# Side-chain edits in a nanobody against a Rothia DUF559 domain-containing protein

The nanobody covers a surface of the Rothia DUF559 domain-containing protein where two helices end beside a strand and its adjoining loops. Glycine and other small residues leave the target's backbone accessible there. All structures and binding changes described here are computational predictions, not experimental observations.

Target sequence: MADLVNPLSESAGESLVVYFLDEFGFPPCQQQVWVEGGGRRYRPDFMWPECMIILEFDGNIKYAGSNREQVFGQQNEREAWLRGRGYNVVRTNWHEVIYRPQLLAEKLKRAFASAGVYL

Starting nanobody: QVQLQESGGGLVQPGGSLRLSCAASGFTIYSKAMRWYRQAPGEEREFVAFILAGGDDTNYADSVKGRFTISRDNGKNTLYLQMNSLKPEDTAVYFCVALISVNSNSWGQGTQVTVSS

Computed backbone of the complex, before any changes:
């Protein structure tokens, strides 16, 4: 297990989330899917489109080394925009996935239950 | 077989009100997340409102918040959309949608709402 302060690479972080979902029995999610509306579009990290559930890997310095203020603003604005379009947004980060995965699993199970999907 | 049948659409003047109904059969409406979507001519379908399974938790698109109310009558197995303070931009075909399973939604055929003077 890595003890590094630095966050995982984007592709390594994505792979970790995929392994987590499979290990805890969640349905496969989609990536690379755009949400569009109001002249804007955003690509969530992971989503279950039919359930309108989005799993966002919390913004971190590894992605936005060029503009820290922009990264934080974009994530909060992006989440608000997604919620305004009817999505249930669940946030996580690499620390939670690695060290507190059962906490994340509980959050996701509640999101699915709210959609009427009991896992 | 799951079926959703919308009704209550029509022509209304700006500022008016309409109440849409969606009668469900083949499942218990309380047990599923239910939604309204709409589609204006030449546009993609857009989220309007939802109500969560097993409760009264709701959410609305920003464009309709404060004007539209989603509700259901479990005794009649019917979903409603009360639309107040209607605007021309609310003109669309409105669809009732049920999440049947994690990868499957059931859609009604839609009801036309036209807001015009």
């Amino acid at each position: 297990m890595a003890d590094l302060v630095n966050p995982l690479s984007e592709s390594a972080g994505e792979s970790l989330v995929v392994y987590f979902l499979d290990e805890f029995g969640f349905p496969p999610c989609q990536q690379q899917v755009w949400v569009e509306g109001g002249g804007r579009r955003y690509r969530p990290d992971f989503m279950w489109p039919e359930c309108m559930i989005i799993l966002e890997f919390d913004g971190n310095i590894k992605y936005a080394g060029s503009n820290r203020e922009q990264v934080f603003g974009q994530q909060n604005e992006r989440e608000a925009w997604l919620r305004g379009r009817g999505y249930n947004v669940v946030r996580t980060n690499w620390h939670e996935v690695i060290y507190r995965p059962q906490l994340l699993a509980e959050k996701l199970k509640r999101a699915f239950a709210s959609a009427g999907v009991y896992l | 077989q799951v079926q959703l049948q919308e009704s209550g659409g029509g022509l209304v003047q700006p500022g008016g009100s309409l109440r849409l109904s969606c009668a469900a059969s083949g499942f218990t409406i309380y047990s599923k997340a239910m939604r309204w979507y709409r589609q204006a001519p030449g546009e993609e379908r857009e989220f309007v409102a939802f109500i969560l399974a097993g409760g009264d938790d709701t959410n609305y698109a920003d464009s309709v918040k404060g004007r539209f109310t989603i509700s259901r009558d479990n005794g009649k197995n019917t979903l409603y959309l009360q639309m107040n303070s209607l605007k021309p931009e609310d003109t669309a075909v409105y669809f009732c949608v049920a999440l049947i399973s994690v990868n499957s939604n059931s859609w009604g055929q839609g009801t036309q709402v036209t807001v015009s003077s």

Residues are numbered sequentially along each chain, not by an antibody scheme. At the start, the binder's F47, F50 and N59 meet one helix end, target R83–G86. Binder A33, L52 and A53 meet the other, at target S114 and A115, while CDR3 lies against the loop carrying target E50 and C51. Each variant is built on, and compared with, the best design so far, called the reference.

## N59→D

The predicted affinity conferred by N59→D trails that of the reference. In CDR2, N59 hydrogen-bonds to the backbone of target R83, whereas the variant cannot be placed reliably on the target. Aspartate keeps the shape but lacks the amide's donor group, so it probably cannot satisfy a backbone carbonyl.

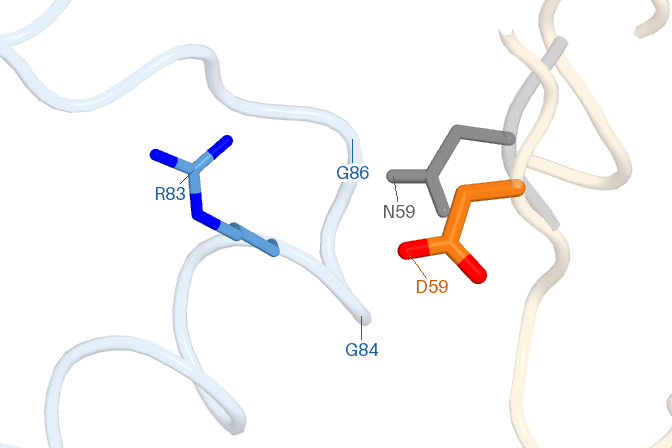
N59→D beside target R83, G84 and G86, with the old side chain in gray, the new one in orange and target residues in blue. Dashes in these pictures mark polar contacts in a single prediction; the text follows the consensus of the predictions, so the two can differ.

## F50→L

With F50→L, the nanobody is predicted to bind better than the reference. This CDR2 phenylalanine rests against target G86, which leucine only grazes. The reduced contact does not itself explain the gain, though a smaller side chain may let the surrounding surfaces fit more easily. L50 is carried forward.

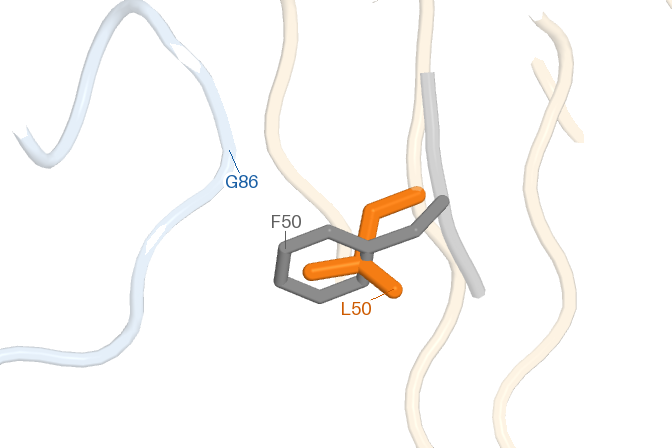
F50→L beside target G86.

## N105→K

Following N105→K, modelled binding is greatly reduced. N105, in CDR3, hydrogen-bonds to the backbone of target E50, and no dependable binding arrangement emerges with lysine. In this sequence background, the longer side chain apparently fails to replace that short polar link.

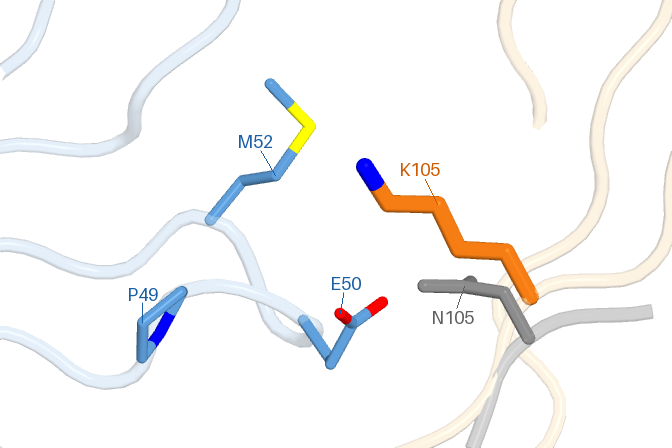
N105→K near target P49, E50 and M52.

## N105→T

The N105→T variant is computed to be a far looser binder than the reference. Its position on the target is uncertain. Threonine is polar, but its hydroxyl sits closer to the main chain than asparagine's amide and may not reach the backbone of target E50.

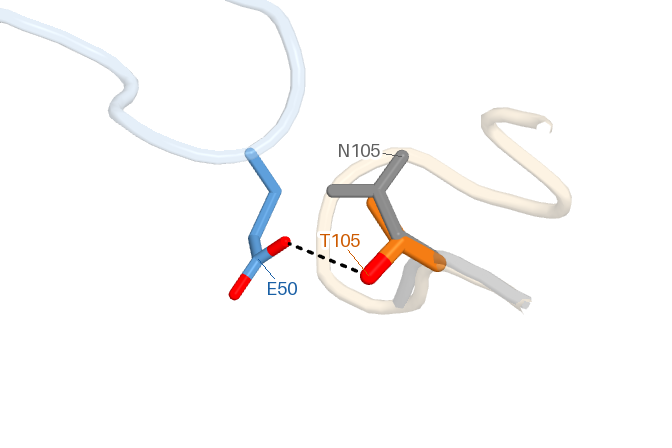
N105→T near target E50.

## L99→Y

The affinity expected with L99→Y falls far below that of the reference. CDR3 residue L99 nestles among target E50, C51 and A115, bridging the loop and a helix end. The tyrosine variant has no well-defined pose, plausibly because a rigid ring with a polar tip fits this junction poorly.

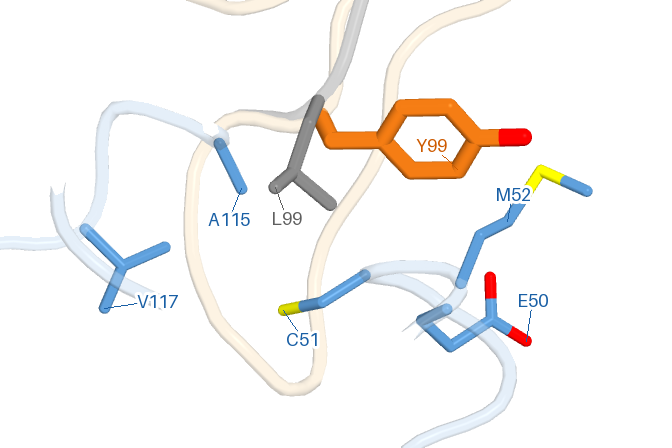
L99→Y among target E50, C51, M52, A115 and V117.

## A53→Y + N103→Q

With A53→Y + N103→Q, the nanobody ranks far below the reference in predicted binding. A53 in CDR2 shares a main-chain hydrogen bond with target S114, while N103 in CDR3 only brushes target E50. The variant does not dock convincingly. Tyrosine could crowd the close backbone approach, but the effects of the two edits cannot be separated.

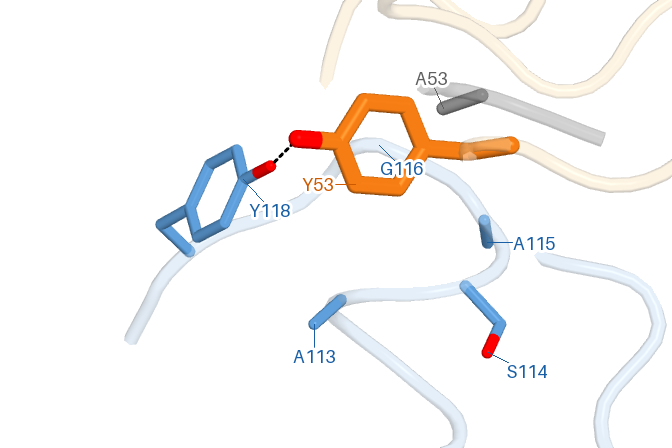
A53→Y beside target A113–G116 and Y118.

## R35→G

Following R35→G, predicted binding drops sharply. R35 of CDR1 lies against target M52, and without it the complex is poorly defined. Glycine removes the long side chain that supplies this packing and may also loosen the binder's own backbone.

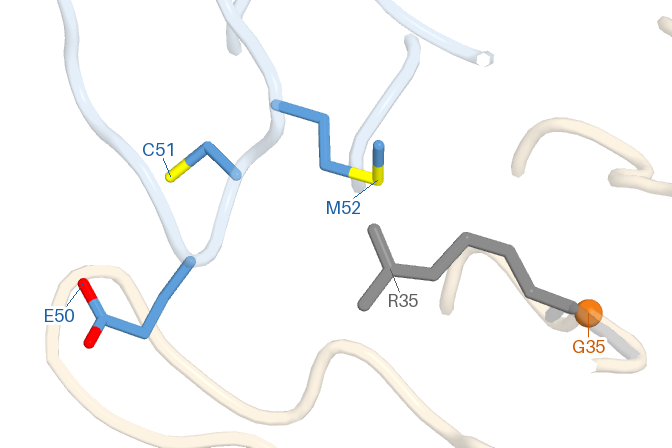
R35→G, laid onto the earlier design's pose, near target E50, C51 and M52.

## L52→I + S104→P

The pair L52→I + S104→P yields a much looser predicted binder than the reference. Binder L52 sits against target S114, and binder S104 skims target E50. No reliable placement is found for the variant. Isoleucine branches next to the backbone and proline restricts the shape of CDR3, so either edit could be responsible.

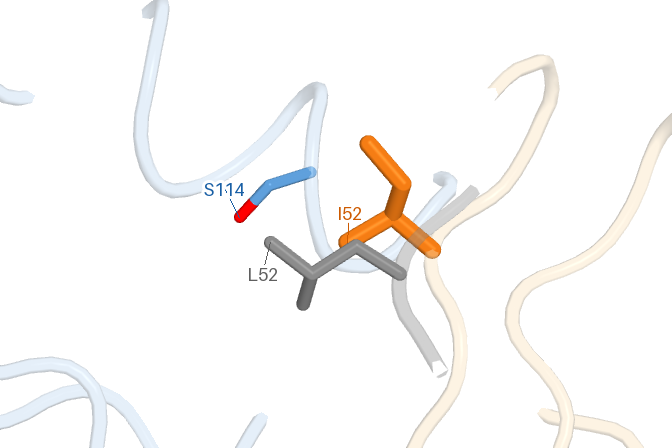
L52→I beside target S114.

## L52→S

The computed affinity conferred by L52→S exceeds that of the reference. Leucine's packing against target S114 gives way to a marginal contact from serine. Hydrophobic bulk thus seems unnecessary here, and a small polar residue may ease the neighbouring backbone pairing of binder A53. S52 joins L50 in the reference.

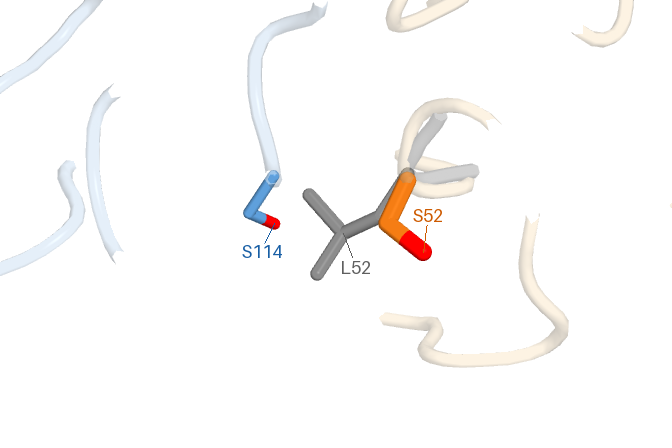
L52→S beside target S114.

## S52→T + L99→G

With S52→T + L99→G, the nanobody is expected to bind far less well than the reference. Its pose is unresolved. Binder S52 makes only light contact with target S114, whereas binder L99 fills the space between target E50, C51 and A115. Emptying that space is the likelier cause, although threonine may contribute.

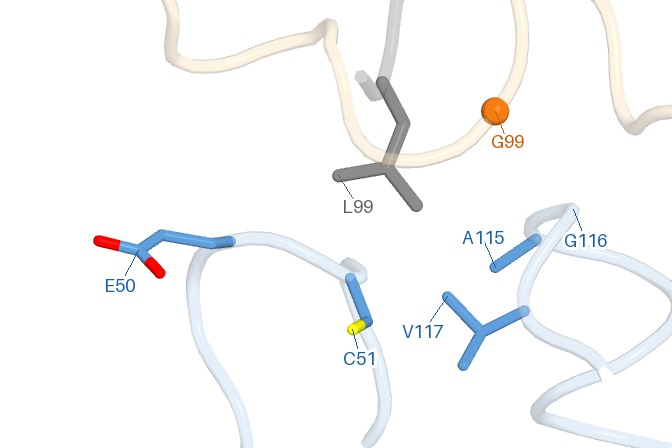
L99→G among target E50, C51 and A115–V117.

## R35→S + N103→T

Following R35→S + N103→T, modelled binding is reduced. Binder S35 makes no consistent contact where arginine meets target M52, and binder T103 grazes target E50 just as asparagine does. Binder L99 gains target M52 but leaves E50 and A115, and binder V102 loses target C51. CDR3 may be shifting toward the space that arginine vacates. This agrees with the R35→G result, although neither edit is isolated here.

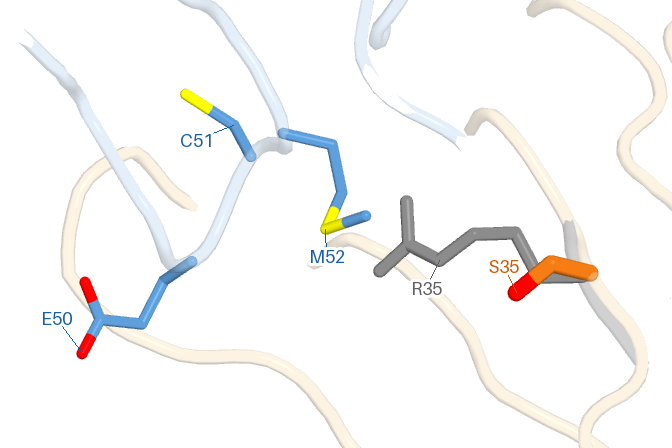
R35→S near target E50, C51 and M52.

## A33→S + N105→K

The variant carrying A33→S + N105→K is a tighter predicted binder than the reference. In CDR1, S33 keeps both the packing and the main-chain hydrogen bond that alanine has with target A115 in the reference. Binder N105 hydrogen-bonds to the backbone and side chain of target E50. Lysine instead forms a salt bridge with E50, lies along E50 and M52, and hydrogen-bonds to the backbone of target P49, using both its charged tip and its hydrocarbon stem.

Elsewhere, binder K32 and R35 gain hydrogen bonds to the backbones of target G116 and G86, respectively, and binder L50 settles against G86. Binder L99 loses target E50, and binder V102 loses target C51.

N105→K alone fares very poorly in the earlier design bearing A33 and L52, so its effect appears to depend on S33, S52 or both. Neither new edit can take sole credit, and both are carried forward.

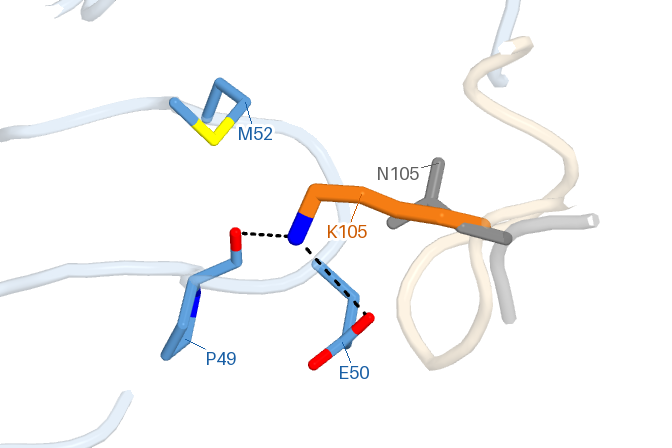
N105→K near target P49, E50 and M52.

## S33→N

The predicted affinity with S33→N lags far behind that of the reference. Binder S33 sits backbone to backbone with target A115, and the asparagine variant finds no convincing pose. So close an approach probably leaves too little room for an amide side chain.

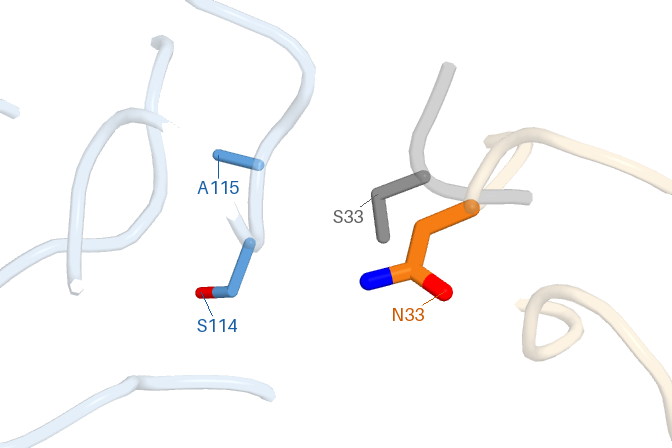
S33→N beside target S114 and A115.

## K105→F

With K105→F, the nanobody ranks far below the reference in computed binding. The variant cannot be positioned with confidence. Phenylalanine might in principle cover target M52, but it can supply neither lysine's salt bridge to target E50 nor its hydrogen bond to target P49. Hydrophobicity alone seems insufficient here.

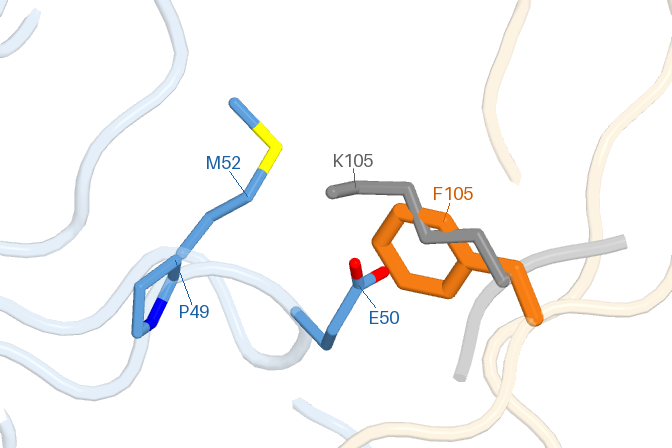
K105→F near target P49, E50 and M52.

## A53→D

Following A53→D, predicted binding weakens. Aspartate retains the main-chain hydrogen bond to target S114 and adds packing against target S114 and G116, so the contacts do not account for the loss. One possibility is the cost of partly burying a negative charge near the carbonyls at a helix end.

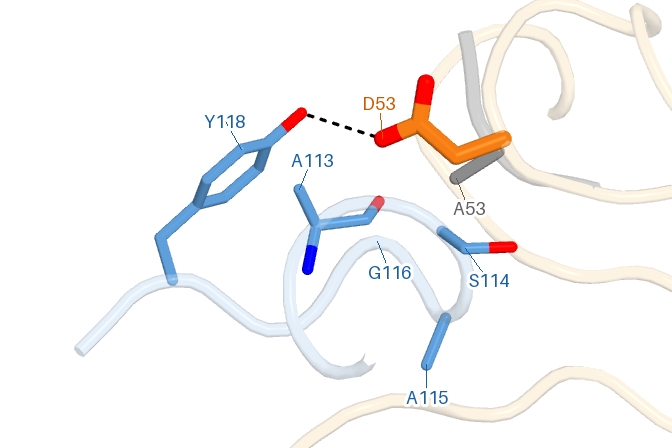
A53→D beside target A113–G116 and Y118.

## S33→L

The S33→L variant is modelled as a far looser binder than the reference. Leucine still touches target A115, but the main-chain hydrogen bond disappears, as do the bonds from binder K32 and R35 to target G116 and G86. Binder L99 trades target M52 for E50, while binder S52 and V102 gain packing against target S114 and C51, respectively. The larger side chain probably props the backbones apart, at a cost that the new packing does not repay.

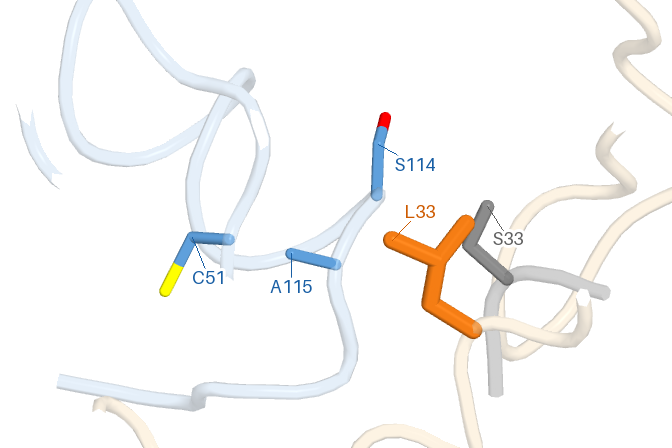
S33→L among target C51, S114 and A115.

## The final design

The best design carries F50→L + L52→S + A33→S + N105→K. It is predicted to bind far better than the starting nanobody, and its interface is modelled with confidence.

Final sequence: QVQLQESGGGLVQPGGSLRLSCAASGFTIYSKSMRWYRQAPGEEREFVALISAGGDDTNYADSVKGRFTISRDNGKNTLYLQMNSLKPEDTAVYFCVALISVNSKSWGQGTQVTVSS

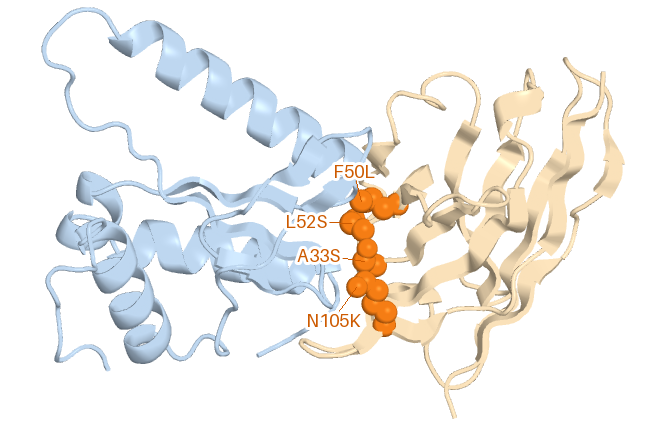
The whole final complex, with the target in pale blue, the binder in pale orange and the side chains that differ from the start as orange spheres.

## What this target wants from a binder

The predictions favor hydrogen bonds to the target's exposed backbone. Binder K32, S33 and A53 engage target G116, A115 and S114 at one helix end, while binder N59 and R35 engage target R83 and G86 at the other. This close fit appears to suit small residues at binder positions 33, 52 and 53, leucine over phenylalanine at 50, and a hydrogen-bond donor at 59.

Packing completes the interface. Binder L99 provides a medium-sized aliphatic side chain between target C51, M52 and A115, and the long binder R35 also leans on M52. Binder F47 covers target G84–G86 and binder V102 meets target P27 and V117, though neither position is varied. At binder position 105, lysine complements target P49, E50 and M52, but is favored only in the design that also has S33 and S52.

The predictions argue against enlarging binder position 33, placing aspartate at 53 or 59, truncating R35, moving far from leucine's size at 99, or putting threonine or phenylalanine at 105. They favor preserving the backbone hydrogen bonds over adding side-chain contact at their expense.